# Refining a minibinder against a DUF995 protein

## The starting design

The target was a DUF995 domain-containing protein from Hyphomicrobiales, possibly a single domain of it, and the binder was a helical protein of 87 residues. Nothing here was measured: every structure and outcome was computed.

Target sequence: MKFRLSVTALFFTCVPLSTTLSATLPEGATELSSQEVRSMYEGKSSDWKSVRIFFASDGSAKMVRKDKKAYGEGNWKVSGNKMCLTIETVQVASGKKQKVDDCYTWHKSGEKYFMRWSGDEAKADAYRDNEPSRLSKGDRVSKEFAGLKK

Starting binder: MSEKEVEELIERILEKHKKKLTENERDIARMMMREIVEKIKKNPEDLEKFLDPKVLKNYVYTFAFESLVEPGGILEAVKEFIKELAK

A model of the two together, with the target as the first chain:
């Protein structure tokens, strides 16, 4: 009787170049309510490509860049099915500041979510899915933010 | 191409585009180029996918909104980077 070793390998699933193609809203998609949009962000931290952002319940937001070369703070608010983020970023080395104003507009169809970023072209096919999976409960930002700011 | 040669190419392209990119945009473009290189190391066929303008634009725009930066100038730099890698 041969024992098979269970290899709990960290399969880094080699996902081929993951492209989230922009899409048109499916027929019957509906706008999220303001409460639904707020619940999506409030008290959660993003884990985006280069930044983490904490969306505090008081409407404040803190941001760190994953390479530790920038941080930022500002506010987020919900209006209709839209979340808007206003952040002033600071480059750690130079102290140079930049203001960011971005909005994210949300629709749903069944259990799927669709988001349009305000920096996208104003086209019917500018929606993306899968953004909610990049937010999770907890503040994973404020400690590093405080360290970078000082 | 060696890791050193890749980093030199990245910095050459960013220098060429520096008047069209803010400091922050250059930092994010650098991250994109490095990530593209890592993806190509793991799957060499990805280089051909990045040569598709629609695929590359979608990659850059997605990375840009997840980085709080404007994507247009970055896209021009990254397009040039991909063409150089494909030589």
């Amino acid at each position: 009787m041969k024992f098979r070793l269970s290899v709990t390998a960290l399969f880094f699933t080699c996902v081929p170049l993951s492209t989230t193609l922009s899409a048109t809203l499916p027929e019957g998609a509906t706008e999220l309510s303001s409460q639904e949009v707020r619940s999506m962000y409030e008290g959660k931290s993003s884990d985006w490509k280069s930044v983490r952002i904490f969306f505090a319940s008081d409407g404040s937001a803190k941001m760190v860049r994953k390479d530790k070369k920038a941080y930022g703070e500002g506010n987020w608010k919900v209006s209709g099915n839209k979340m808007c983020l206003t952040i002033e970023t600071v480059q750690v080395a130079s102290g140079k500041k930049q203001k960011v104003d971005d909005c994210y507009t949300w629709h749903k169809s069944g259990e799927k979510y669709f988001m349009r970023w305000s920096g996208d072209e104003a086209k019917a096919d500018a929606y993306r899915d899968n953004e909610p999976s990049r937010l999770s409960k907890g503040d994973r930002v404020s400690k590093e933010f405080a360290g970078l700011k000082k | 191409m060696s890791e050193k040669e890749v980093e030199e190419l990245i910095e050459r392209i960013l220098e060429k585009h520096k008047k069209k990119l803010t400091e922050n945009e250059r930092d994010i473009a650098r991250m994109m180029m490095r990530e593209i290189v890592e993806k190509i190391k793991k799957n060499p066929e990805d280089l051909e996918k990045f040569l598709d303008p629609k695929v590359l634009k979608n990659y850059v725009y997605t990375f840009a909104f997840e980085s709080l930066v404007e994507p247009g100038g970055i896209l021009e730099a990254v397009k040039e980077f991909i063409k150089e890698l494909a030589k």

The binder's helix 2 lay against target Arg65 and Gln91, while helix 4 reached target Trp48, Trp117, Arg128 and Arg134. In the following loop, binder Leu68 rested on target Ile53, Met63 and Val100.

Each trial mutated the best binder so far, called the reference, and was compared with it. Mutations came in pairs, so their individual effects could only be inferred.

## Helices 2 and 4

Trial 1 changed Asn24 to Tyr and Thr62 to Asp, and predicted affinity rose. Asn24 had hydrogen-bonded to target Arg65 and Gln91; the larger tyrosine packed against both and reached target Ala70. At binder position 62, a hydrogen bond to target Arg128 became a salt bridge, plausibly a better match for that positive charge. The binder shifted, and this variant became the reference.

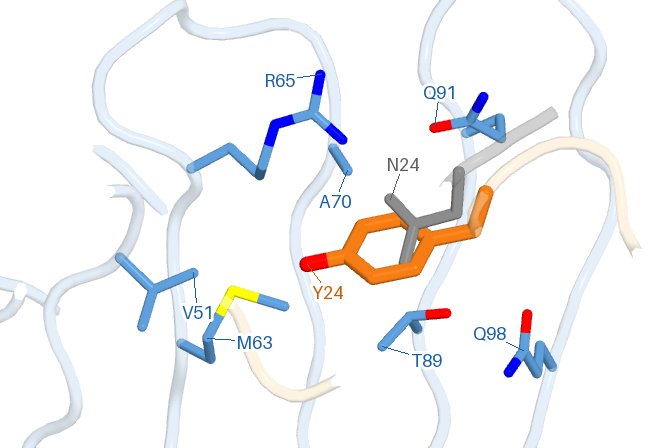
Asn24 to Tyr near target Arg65, Ala70 and Gln91, with the old side chain gray, the new one orange and target residues blue. Each close-up shows one of several predicted models, with close polar atoms joined by dashes; some don't hold up in repeat predictions, and the text doesn't count them.

In trial 2, the variant with Asp27 to Trp and Glu66 to His was expected to bind far less avidly than the reference. Binder Asp27 lost its salt bridge to target Arg65, the tryptophan lying against target Lys66 and Asp67 instead. His66 kept only a hydrogen bond to target Arg134 where glutamate had paired charges. The binder moved, and stripping acids from these arginines probably explained the cost.

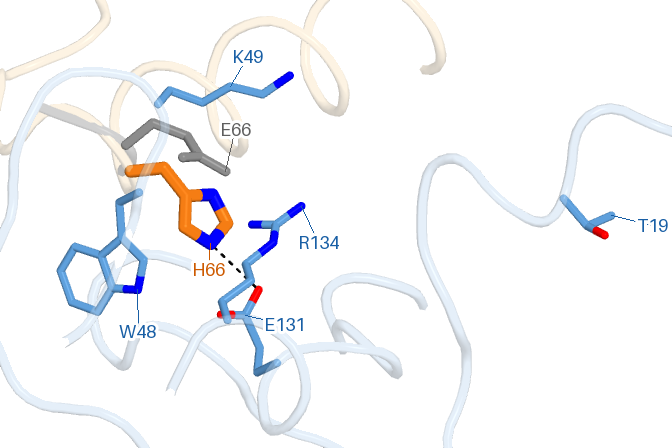
Glu66 to His beside target Trp48, Lys49, Glu131 and Arg134.

## Ser67 and the polar face of helix 2

Trial 3 tried Glu35 to Gln and Ser67 to Ile, and the reference was by far the better predicted binder. Binder Glu35 had formed a salt bridge with target Lys49, and Ser67 a hydrogen bond with target Ser50. The variant could not be placed reliably, so its contacts were unknown. Isoleucine, bulkier and lacking a hydroxyl, may have fitted poorly.

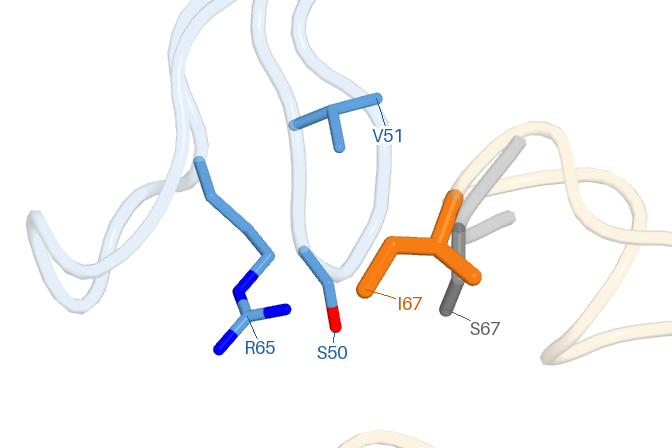
Ser67 to Ile with target Ser50, Val51 and Arg65.

In trial 4, Glu23 to Asn and Ser67 to Glu were predicted to leave a much poorer binder. The shorter Asn23 still touched target Lys96 but lost target Gln91 and Ser94. Glu67 kept the bond to target Ser50 and paired with target Arg65, but the binder shifted, and its Tyr24 and Asp27 lost that arginine. A new salt bridge can come at the expense of existing contacts.

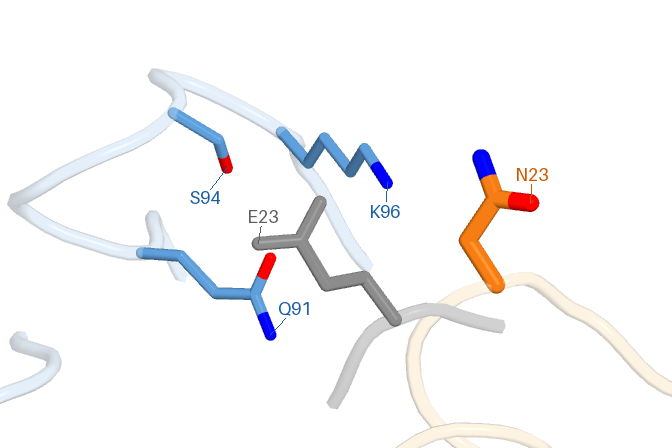
Glu23 to Asn near target Gln91, Ser94 and Lys96.

For trial 5, Glu23 to Thr and Glu35 to Asp, predicted affinity was lower than the reference's. Thr23 retained target Gln91 but lost target Ser94 and Lys96, while Asp35 no longer held target Lys49. Both replacements seemed too short to keep glutamate's contacts.

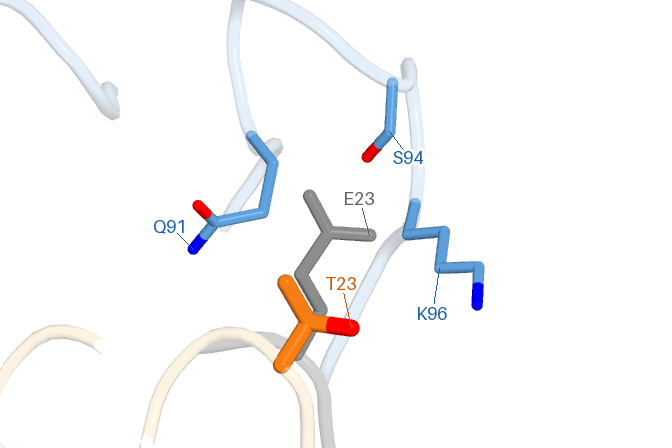
Glu23 to Thr near target Gln91, Ser94 and Lys96.

## Helix 4 and the target's charged and aromatic residues

Trial 6 changed Asp62 to Asn and Phe63 to Met, and predicted affinity fell. Neutral Asn62 only grazed target Arg128, whereas Met63 lay against target Lys49 as phenylalanine had. The lost salt bridge was the likelier cause.

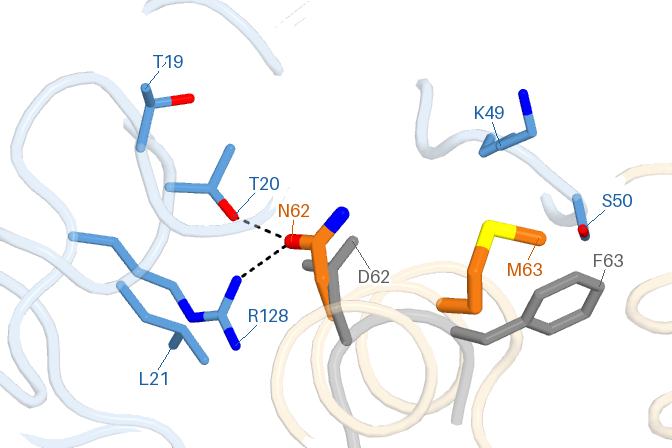
Asp62 to Asn and Phe63 to Met, with target Lys49, Ser50 and Arg128.

In trial 7, the variant with Glu35 to Ala and Tyr61 to His was predicted to bind about as well as the reference, which was kept. His61 hydrogen-bonded to target Asp120, against which tyrosine had packed, and the binder shifted. Ala35 gave up the salt bridge to target Lys49. Unless other contacts compensated, that bridge mattered little, pointing toward Ile67 and Thr23 as the problems in trials 3 and 5.

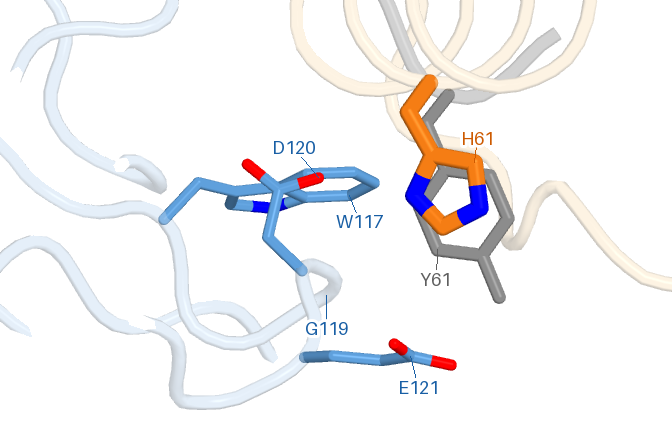
Tyr61 to His near target Trp117, Asp120 and Glu121.

Trial 8 reverted Tyr24 to Asn and changed Phe65 to Tyr, and neither variant nor reference was the better predicted binder. Asn24 traded ring packing for its original hydrogen bonds to target Arg65 and Gln91. Tyr65 stayed in the patch formed by target Trp48, Tyr104, Met115 and Trp117, adding a hydrogen bond to target Glu131. The effects were either small or offsetting, and Tyr24 stayed in the reference.

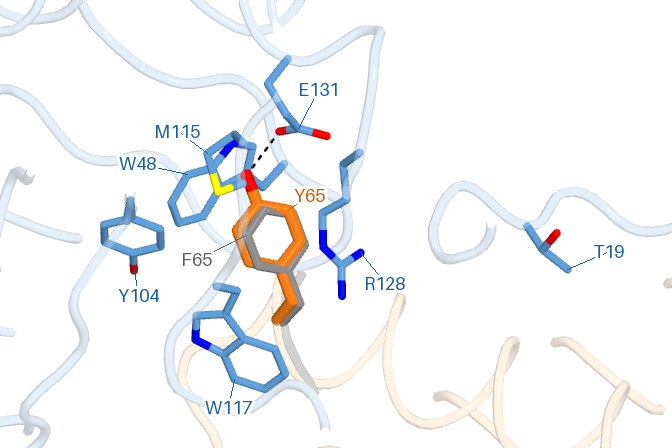
Phe65 to Tyr among target Trp48, Tyr104, Met115, Trp117 and Glu131.

In trial 9, Ile28 to Leu and Phe63 to Thr were predicted to leave a far poorer binder. Leu28 lost isoleucine's packing on target Arg65 and just brushed target Ser50. Thr63 still touched target Lys49 and even hydrogen-bonded to it. These contacts did not explain so large a drop, though threonine's smaller size and weaker helix preference may have contributed.

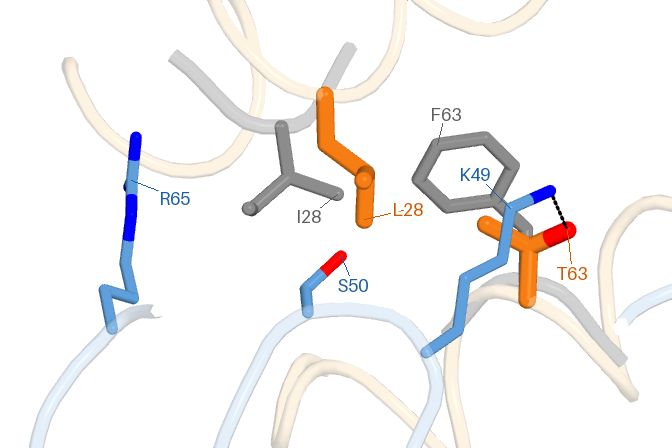
Phe63 to Thr and Ile28 to Leu, with target Lys49, Ser50 and Arg65.

For trial 10, Glu25 to Asp and Asn58 to Arg, predicted affinity was higher than the reference's. Binder position 25 only skimmed target Gln98 with either acid. Asn58 had no lasting contact in the reference, but arginine reached target Ser22 and hydrogen-bonded to the backbone of target Leu21. That reach probably helped, despite the like charge of target Arg128 nearby. Both mutations entered the reference.

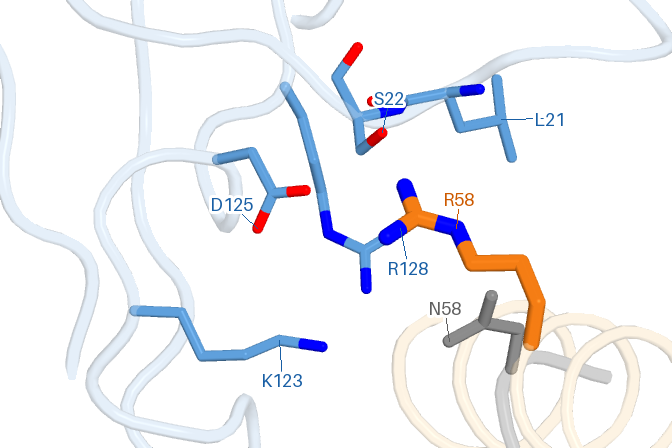
Asn58 to Arg near target Leu21, Ser22 and Arg128.

## The aromatic patch and the surrounding rim

Trial 11 changed Glu23 to Met and Pro71 to Val, and predicted affinity dropped. Val71 packed on target Trp117 as proline had. Met23 still touched target Gln91 but lost glutamate's hydrogen bonds to target Gln91 and Ser94 and its salt bridge to target Lys96. Length without an acidic tip seemed insufficient.

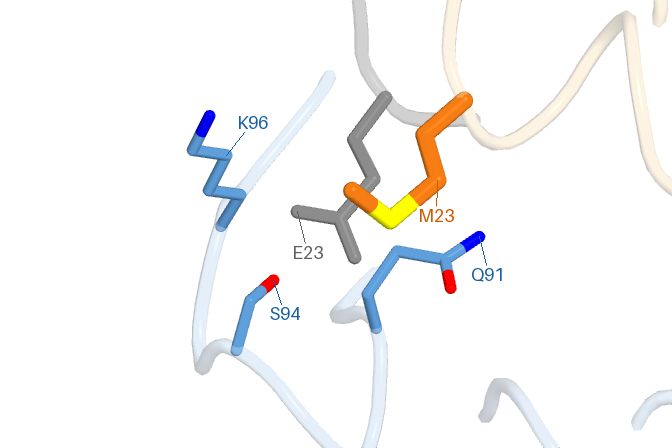
Glu23 to Met near target Gln91, Ser94 and Lys96.

In trial 12, the variant with Lys49 to Gln and Phe65 to Met was expected to bind about as avidly as the reference, and was not kept. Binder Gln49 touched target Leu17, where lysine had made no stable contact. Met65 held target Met115, Trp117 and Arg128 but lost target Trp48, Tyr104 and Glu131.

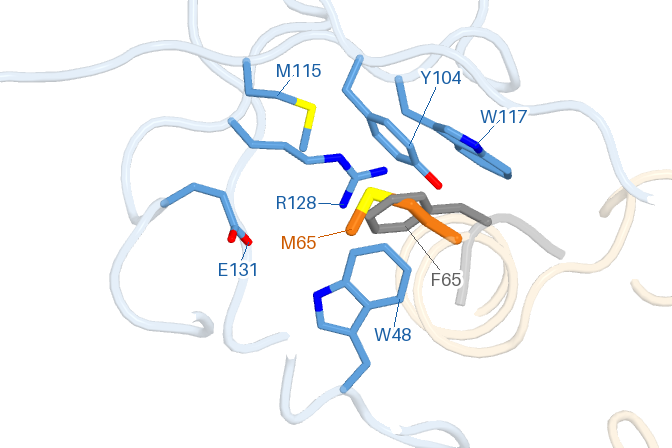
Phe65 to Met among target Trp48, Tyr104, Met115 and Trp117.

Trial 13 paired Phe65 to Met with Glu70 to Lys, and the predictions favored neither variant nor reference. Binder position 70 had no persistent target contact with either charge, and Met65 covered the same smaller patch. This repeat suggested that a flexible hydrophobic side chain could replace the ring.

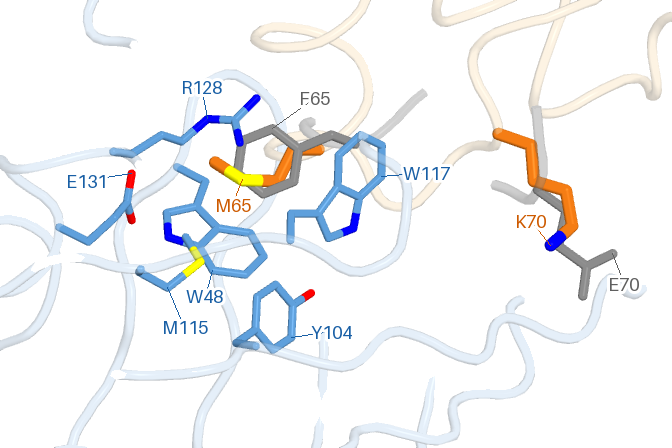
Phe65 to Met and Glu70 to Lys, with target Trp48, Met115 and Trp117.

In trial 14, Tyr24 to Phe and Arg58 to His were predicted to leave a much poorer binder. The binder sat differently, with Phe24 on target Ser50 and Arg65, away from tyrosine's partners, target Ala70 and Thr89. His58 kept target Ser22 but lost the bond to target Leu21. The rearrangement obscured which mutation was responsible.

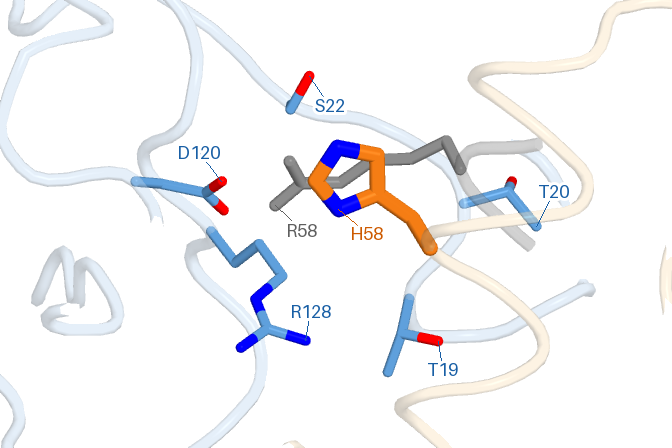
Arg58 to His near target Thr20, Ser22 and Arg128, with the old binder laid onto the new pose.

For trial 15, Ile28 to Val and Glu35 to Tyr, predicted affinity was similar, and the reference stayed. Val28, like the isoleucine in this reference, hardly met target Arg65. Tyr35 only brushed target Lys49, again suggesting that the salt bridge there was dispensable.

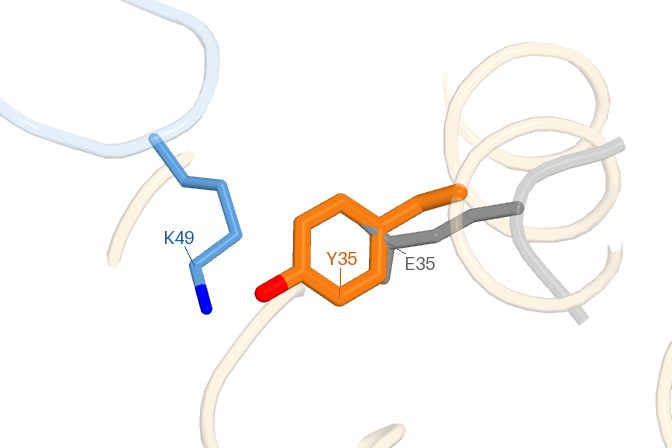
Glu35 to Tyr beside target Lys49.

## The end of helix 4 and the Leu68 loop

Trial 16 changed Glu66 to Asp and Leu68 to Val, and predicted affinity declined. Asp66 kept the salt bridge to target Arg134 and added one to target Arg128, but lost a hydrogen bond to the backbone of target Lys49. Val68 held target Met63 and Val100 and gained target Ile87, but left target Val51 and Ile53. Either shortening could have loosened the fit.

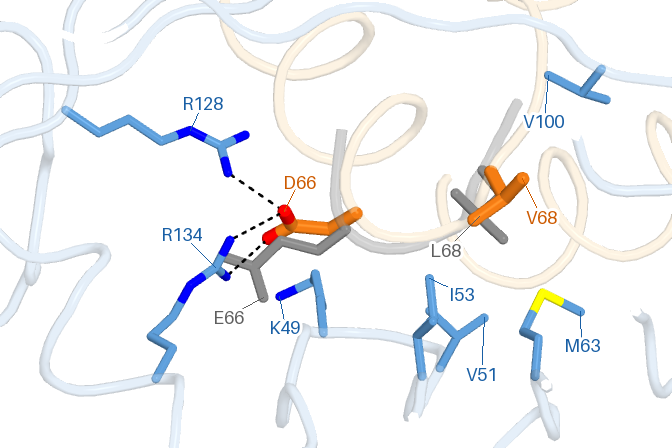
Leu68 to Val and Glu66 to Asp, with target Lys49, Val51, Ile53, Arg128 and Arg134.

In trial 17, the variant with Phe63 to Trp and Leu68 to Gly was predicted to bind less avidly than the reference. Trp63 preserved the packing on target Lys49. Gly68 vacated leucine's hydrophobic site, scarcely reaching target Val100 and Asp102, and the binder shifted. That lost packing was the more plausible cause.

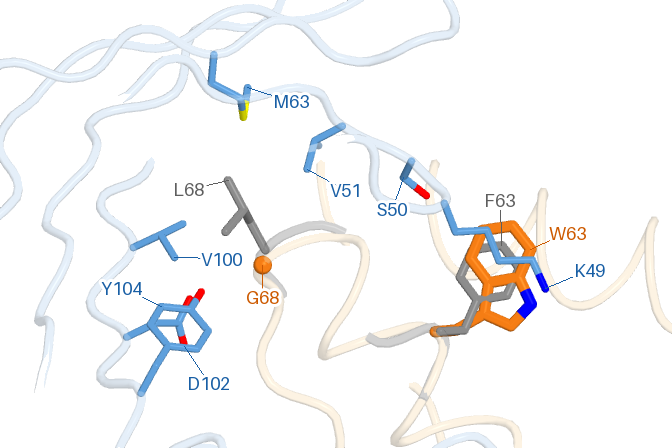
Leu68 to Gly and Phe63 to Trp, with target Lys49, Val51, Met63 and Val100.

## The final design

The best design came from trial 10 and carried Asn24 to Tyr, Glu25 to Asp, Asn58 to Arg and Thr62 to Asp. It was predicted to bind far better than the start, with a confidently modelled interface.

Final binder: MSEKEVEELIERILEKHKKKLTEYDRDIARMMMREIVEKIKKNPEDLEKFLDPKVLKRYVYDFAFESLVEPGGILEAVKEFIKELAK

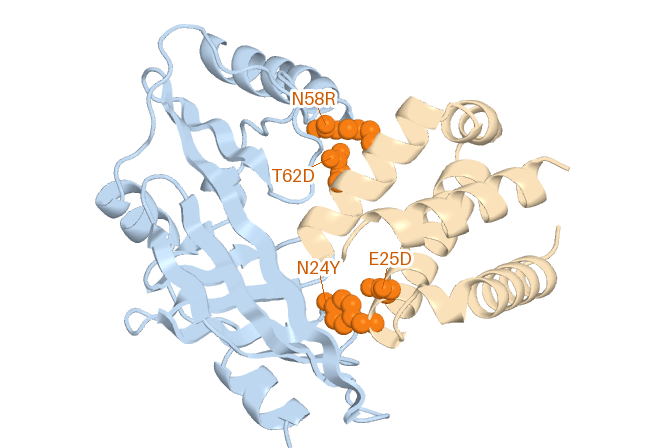
The final complex, with the target pale blue, the binder pale orange and side chains differing from the start as orange spheres.

## What this target wants

The predictions favored acids facing the target's basic residues: binder Glu23 at target Lys96, Asp27 at target Arg65, Asp62 at target Arg128 and Glu66 at target Arg134. They also favored a long hydrogen-bond donor, binder Arg58, reaching the backbone of target Leu21, and a small polar binder Ser67 beside target Ser50.

For packing, they favored binder Leu68 against target Val51, Ile53, Met63 and Val100, and Phe, Tyr or Met at binder position 65 against target Met115 and Trp117. Binder Phe63 was best retained, since every variant replacing it fared worse, while position 35 appeared tolerant.

The changes to avoid, inferred from paired mutations, were neutralizing those acids, shortening binder Glu23, Glu66 or Leu68, and enlarging binder Ser67.